Tuning an antibody Fv against a bacterial DNA-binding protein

The target was a DNA-binding protein from Gammaproteobacteria.

Target sequence: MQLSSAAVDLPISHSPLLTLAELAKLLSRSPQGLRVSISANTEFGAALRRAKVKMGRRIYFKRTLIYQLIDDSTGR

Starting heavy chain (HC) and light chain (LC), each numbered sequentially: VH: EVQLEESGGGLVTPGGSLRLSCAASGYTGETYAMSWVRQTPEKRLEWVAFINSDGSRQSYPDTVKGRFTISRDDAKNTLYLQMSSLQSEDTAMYYCTRSQKAMFAYWGRGTTLTVSS VL: QAVVTQESALTTSPGETVTLTCRSSTGAVTAGNFANWVQEKPDHLFTGLIGAEGLRAAGVPVRFSGSLIGGKAALTITGAQTEDEAIYFCALTLNGLWVFGGGTKLTVL

The predicted pose of the binder on its target:
């Protein structure tokens, strides 16, 4: 099985980076609520900031670090 | 390849205590959030304990809170579940799991706990 | 008491498409419930299948896909095979805690 062929056949390609809007949707938060969480002096906020990447004027989040954050979040 | 192996199960009378262990093998280079999940005789799965990747935070459902304690020793690649005040409802096959990609990605083969008079 | 509900049993045939569903008593399933799917095969063999955003675990065939449809999480097997006969559990985070469904026994005849 060709891995590249299988990846091309998938209906959705997952970018290594998430926009703020995409992250807000993933976490079931409003974009405004997510900005508050990113700024908060909390463990969750710190983890979001570690995932953040600024590329020019745009802010993105590393998808793999967001998955790790989700995995670490049980009981929050 | 990640492999998880539980041990320490057995027969305990109500009110008793037991500690389960889960040995992890395979190179990872990183630590991961881990859980204990049990399967009851009725074949239902119940999440019973969680520990985050750096061990700083644990959580439990109300059914076991105060009776079960999850811990990890990353130098030994071992996860523990200390159980006390055991009751018949705790009878189950206990699995350790490693979380990855927001799922219970890796599971052990389980160890059986029977709580019976 | 949050409950996650799955079909108790489904029967399909090799080559058919089958969809298993996962519903929450607390409301519609959203991305923030982190629906994930686990396969149990005989002799207590559990493996993770599908995680966040429908992402397949390593080694899981492309015929397995995960989605959110009509306020439920769904696992679709496109072109079921006899080795897909298994019990399938979904899990959701509800109020910060993991809750498993009762499992769907899939028979492939």
């Amino acid at each position: 099985m060709q891995l590249s062929s299988a990846a091309v056949d998938l209906p959705i390609s997952h970018s290594p980076l998430l926009t703020l809007a995409e992250l807000a949707k993933l976490l079931s938060r409003s974009p405004q609520g997510l900005r508050v969480s990113i700024s908060a002096n909390t463990e969750f906020g710190a983890a979001l900031r570690r995932a953040k990447v600024k590329m020019g004027r745009r802010i993105y989040f590393k998808r793999t670090l967001i998955y790790q954050l989700i995995d670490d979040s049980t009981g929050r | 390849e990640v492999q998880l192996e539980e041990s320490g199960g057995g027969l305990v009378t109500p009110g008793g205590s037991l500690r389960l262990s889960c040995a992890a093998s395979g190179y990872t280079g990183e630590t991961y959030a881990m859980s204990w999940v049990r399967q009851t005789p009725e074949k239902r799965l119940e999440w019973v304990a969680f520990i985050n990747s750096d061990g700083s935070r644990q959580s439990y459902p109300d059914t076991v809170k105060g009776r079960f304690t999850i811990s990890r020793d990353d130098a030994k690649n071992t996860l523990y579940l200390q159980m006390s005040s055991l009751q018949s409802e705790d009878t189950a096959m206990y699995y350790c799991t490693r979380s990855q990609k927001a799922m219970f990605a890796y599971w052990g083969r389980g160890t059986t706990l029977t709580v019976s008079s | 008491q949050a409950v996650v509900t799955q079909e108790s049993a489904l029967t399909t045939s090799p080559g058919e498409t089958v969809t298993l569903t996962c519903r929450s008593s607390t409301g519609a399933v959203t991305a923030g419930n982190f629906a994930n799917w686990v396969q149990e095969k005989p002799d207590h063999l559990f493996t993770g299948l599908i995680g966040a955003e429908g992402l397949r675990a390593a080694g899981v065939p492309v015929r397995f896909s995960g989605s959110l449809i009509g306020g439920k999480a769904a696992l679709t097997i496109t072109g079921a095979q006899t080795e897909d006969e298994a019990i399938y559990f979904c899990a959701l985070t509800l109020n910060g805690l993991w809750v498993f469904g009762g499992g769907t026994k899939l028979t492939v005849l």

All structures and binding outcomes here were computed, not measured.

Round 1 tried HC F50->V in CDR-H2, which was predicted to be an affinity-reducing change. The phenylalanine had rested against the target's D72 and T74, whereas valine only grazed T74 and G75. HC W47 picked up a contact with target G75, but valine was probably too short to replace the ring.

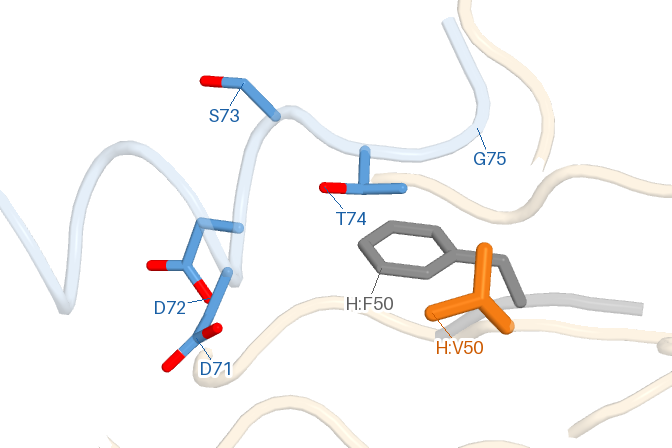
HC F50->V near target D72, T74 and G75, with the old side chain gray, the new one orange and target residues blue. These views use one predicted model apiece and draw its polar contacts as dashes; the description keeps to bonds found in a majority of the models.

With LC E53->A in CDR-L2, round 2, binding was expected to decrease relative to the current lead, still the starting design. The glutamate had formed a salt bridge with target R63, a hydrogen bond to Y67 and a backbone hydrogen bond to H14. Alanine kept only a contact with target L26 and the pose shifted, suggesting that the carboxylate helped anchor this loop.

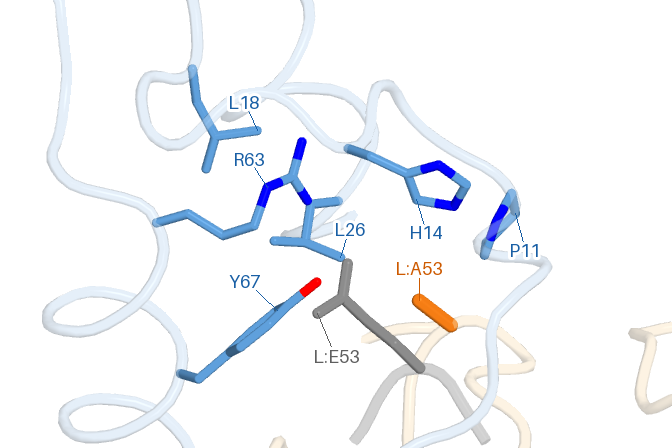
LC E53->A with target H14, L26, R63 and Y67.

In round 3, the predicted consequence of HC F50->K was preserved binding. Lysine lay against target D72 and T74 as the ring had, and added hydrogen bonds to the backbone of D71, D72 and T74. Its long chain seemed a fair substitute, but the extra bonds brought no clear gain and the swap was not kept.

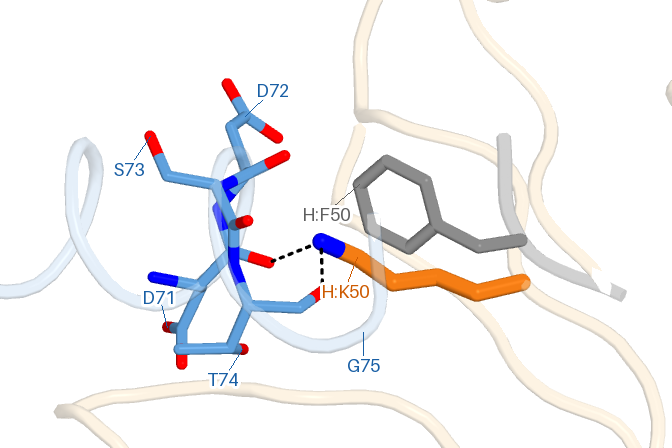
HC F50->K with target D71, D72 and T74.

Modelled binding under round 4's HC A102->F, in CDR-H3, was severely impaired. The alanine's backbone had hydrogen-bonded to target D71. The variant could not be placed reliably on the target, so crowding by the large ring was only a plausible guess.

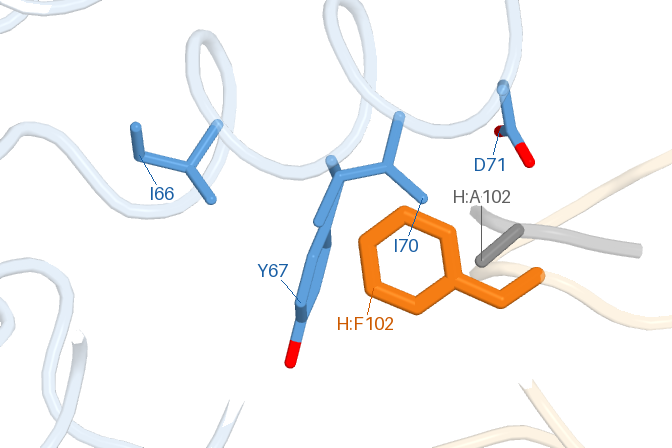
HC A102->F with target Y67, I70 and D71.

In round 5, predicted affinity after HC A33->I in CDR-H1 was greatly reduced. Alanine had sat against target D71, and with isoleucine no dependable binding arrangement emerged. A branched side chain may not have fitted where a methyl group did.

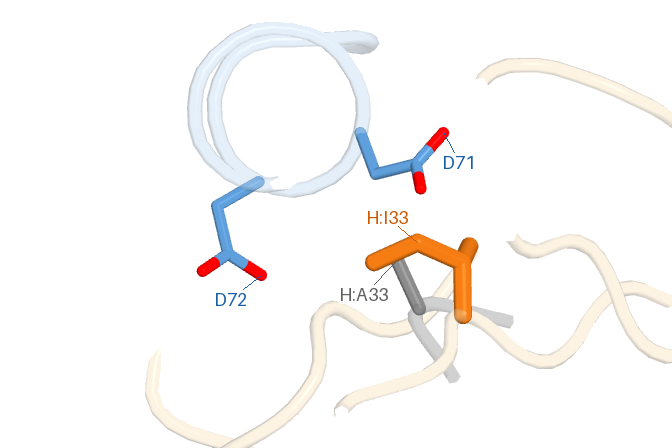
HC A33->I with target D71 and D72.

Round 6, HC A33->H, likely gave a far poorer binder than the current lead. Again the complex was too uncertain to read. Two chemically different replacements had fared alike, which pointed to a size limit beside target D71.

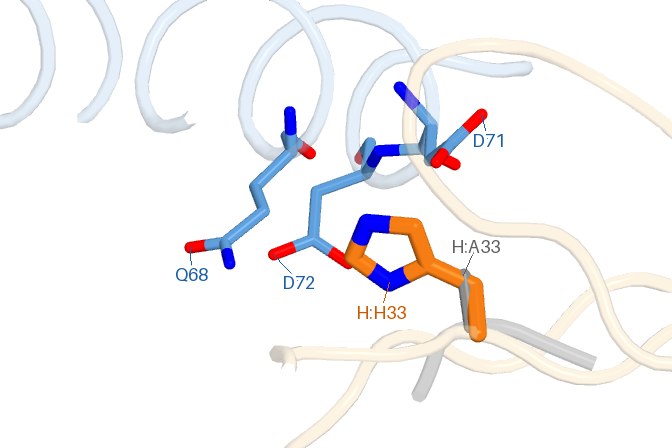
HC A33->H laid onto the earlier design's pose, with target Q68, D71 and D72.

Round 7's swap, HC R57->L in CDR-H2, was computed to be affinity-reducing. Arginine had hydrogen-bonded to the backbone of target D72 and T74 while lying against the similarly charged R76. Leucine stayed in contact with target R76 but could not make those bonds, which apparently mattered more than relief from charge repulsion.

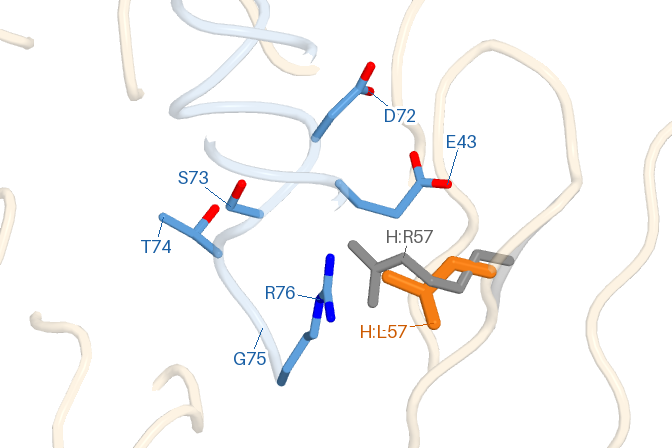
HC R57->L with target D72, T74 and R76.

With LC A31->Y in CDR-L1, round 8, binding was expected to increase. Alanine had reached only target L26, while tyrosine spread across I12, K25 and L26. The broad ring probably buried more nonpolar surface, including the hydrocarbon stem of the lysine. Although LC A52 lost its contact with target Y67, this design became the current lead.

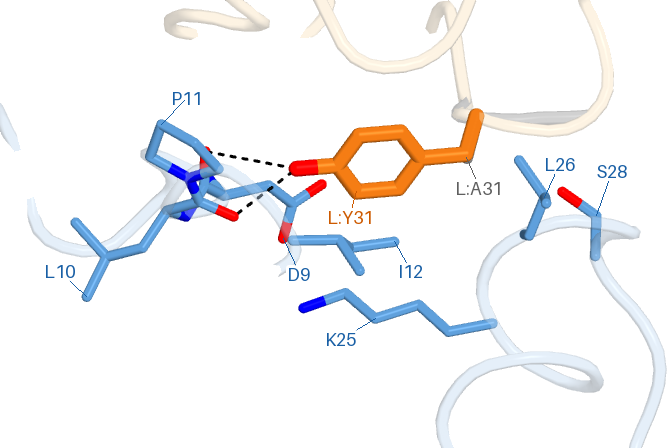
LC A31->Y with target I12, K25 and L26, the old binder laid onto the new pose.

Round 9 repeated LC E53->A on the new lead, and the predicted consequence was weakened binding. Glutamate had touched target I12 and L26 and bonded with H14, R63 and Y67, but alanine held no consistent contact. A new contact between LC L68 and target D9 evidently did not make up the loss.

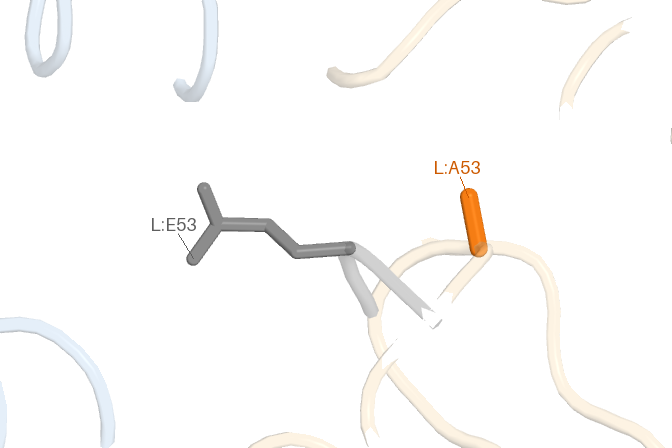
LC E53->A, with the old binder laid onto the new pose.

Modelled binding under round 10's LC E53->D was improved. Aspartate kept the salt bridge to target R63 and the hydrogen bond to Y67, and settled against that tyrosine while giving up I12, H14 and L26. HC K101 also met target Y67, though HC F50 lost touch with D71 and HC S59 lost its bond to T74. Given the alanine results, the acid seemed useful, and perhaps better placed on a shorter stem. The swap joined LC A31->Y in the current lead.

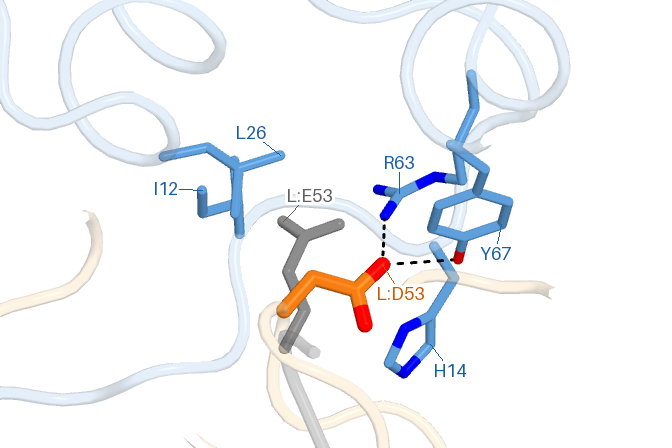
LC E53->D with target I12, H14, L26, R63 and Y67.

In round 11, predicted affinity after HC S53->N in CDR-H2 was essentially unchanged. The backbone hydrogen bond to target D72 survived, while serine's side-chain bond gave way to simple contact. HC S59 regained its bond to target T74, possibly offsetting that loss. The lead kept its serine.

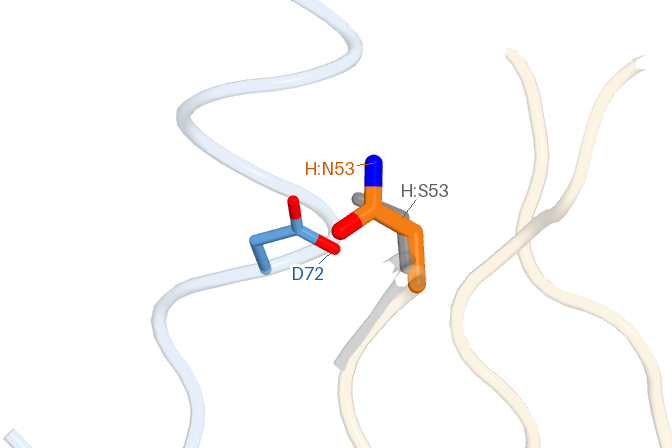
HC S53->N with target D72.

Round 12, HC F50->W, likely made a poorer binder than the current lead. Tryptophan stayed against target D72 but traded T74 for G75. HC W47 and HC R57 also lost their hold on target T74, although LC T93 gained a contact there. Across the residues tried, this position seemed to need a side chain that fitted against both D72 and T74 of the target.

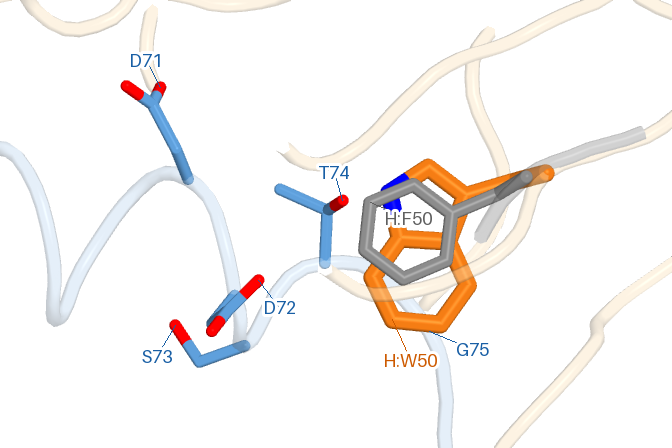
HC F50->W with target D72, T74 and G75.

Round 13's swap, LC G54->H in CDR-L2, was predicted to be strongly affinity-reducing. Glycine had only brushed target L10, and histidine found no lasting partner. The pose moved, HC W47 and HC R57 let go of target T74, and HC Q100 lost its backbone bond to target D71. The disturbance thus appeared to spread well beyond the swapped residue.

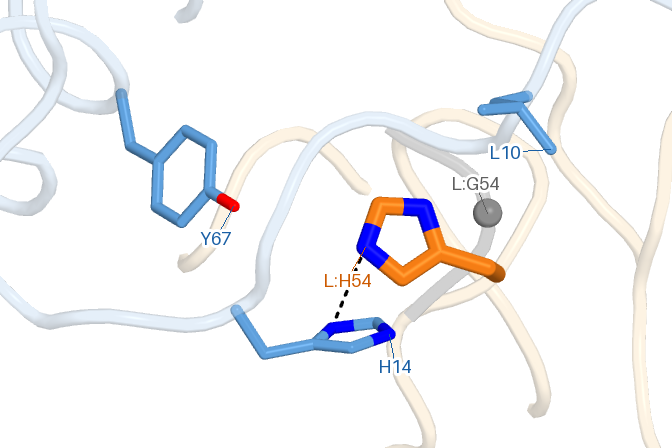
LC G54->H with target L10, H14 and Y67.

With HC K101->N in CDR-H3, round 14, binding was expected to increase. Both residues lay against target Y67 and made a backbone hydrogen bond to D71, so the local contacts did not explain the gain. Elsewhere, HC F50 recovered its contact with target D71, and HC S59 and LC D53 bonded to target T74 and H14 respectively, hinting at a better-seated interface. The swap was carried forward.

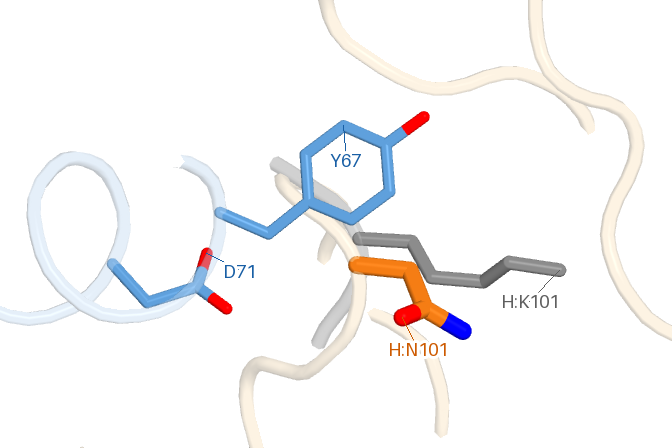
HC K101->N with target Y67 and D71.

In round 15, the predicted consequence of LC G54->S was much weaker binding. Serine, like glycine, merely skimmed target H14, yet the pose shifted. HC N101 came away from target Y67, HC A102 from target I70, and LC Y31 lost a hydrogen bond to the backbone of target L10. Since both small and large replacements were costly, the loop may have needed a backbone shape that only glycine adopts easily.

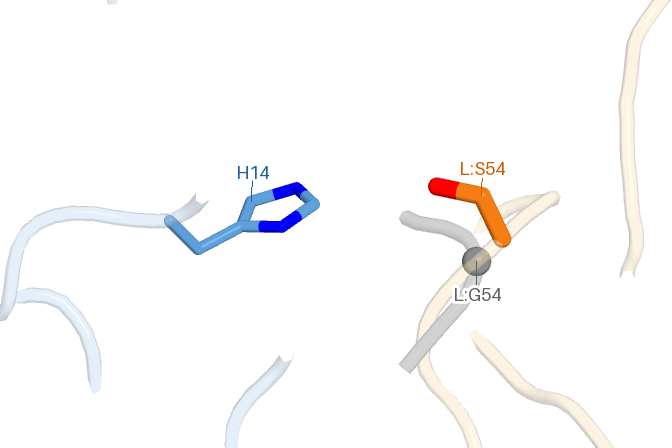
LC G54->S with target H14, the old binder laid onto the new pose.

Modelled binding under round 16's LC L55->F, in CDR-L2, was impaired. Phenylalanine touched target H14 and Y67 just as leucine had. The losses lay elsewhere, between HC F50 and target D71 and between HC S59 and target T74, so the bulkier ring may have subtly disturbed the overall fit.

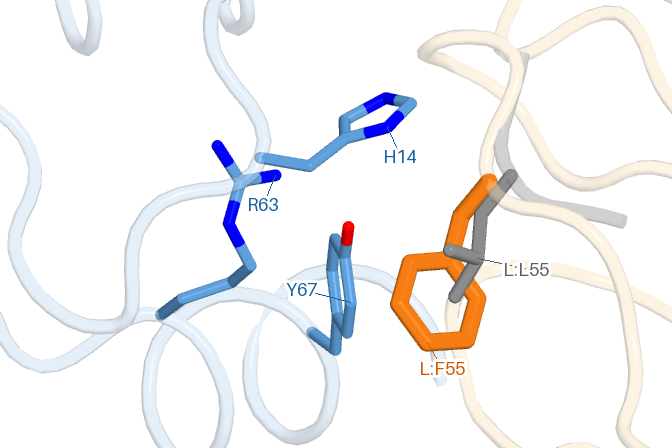
LC L55->F with target H14, R63 and Y67.

In round 17, predicted affinity after HC M103->N in CDR-H3 was greatly reduced. Neither residue made more than glancing contact with target D71, but HC Q100 lost its backbone bond to that aspartate. Methionine may have supported the loop from within, a job poorly suited to a short polar side chain.

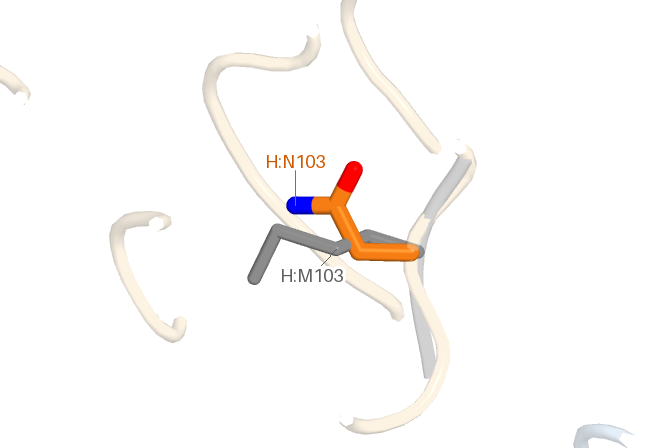
A close-up of HC M103->N.

The best design overall came from round 14 and combined LC A31->Y, LC E53->D and HC K101->N. It was predicted to bind far better than the starting design, with a confidently modelled interface.

Final sequence: VH: EVQLEESGGGLVTPGGSLRLSCAASGYTGETYAMSWVRQTPEKRLEWVAFINSDGSRQSYPDTVKGRFTISRDDAKNTLYLQMSSLQSEDTAMYYCTRSQNAMFAYWGRGTTLTVSS VL: QAVVTQESALTTSPGETVTLTCRSSTGAVTYGNFANWVQEKPDHLFTGLIGADGLRAAGVPVRFSGSLIGGKAALTITGAQTEDEAIYFCALTLNGLWVFGGGTKLTVL

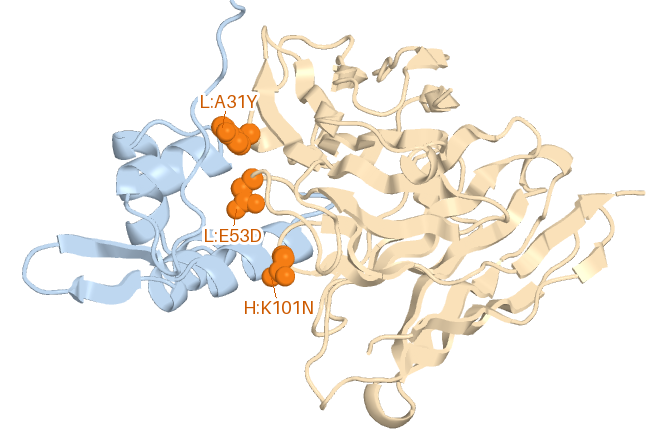
The final complex, with the target pale blue, the binder pale orange and the side chains that differ from the start as orange spheres.

The predictions favored a binder that closely gripped the target from Y67 to G75. Target D71 was held by the backbone of HC Q100, N101 and A102, with asparagine preferred over lysine at HC 101. Target D72 and T74 were met by HC W47, F50, N52, S53, R57 and S59, together with LC W98. Phenylalanine or lysine suited HC 50, where valine and tryptophan fell short, and HC 57 did better with hydrogen-bonding arginine than with leucine.

On the light chain, the predictions favored tyrosine at LC 31 to cover target I12, K25 and L26, leucine over phenylalanine at LC 55, and an acid at LC 53, preferably aspartate. In the final model that aspartate bonded to target H14 and Y67, without the earlier salt bridge to R63. The framework stretch from LC L68 to G70 also ran along target A7 to D9, though no swap tested it.

The changes to avoid, judging by the largest predicted losses, were adding bulk at HC A33 or HC A102, replacing the glycine at LC 54, and putting a short polar residue in place of HC M103. The latter two positions hardly met the target, so sparse contact was no sign that a residue was free to change.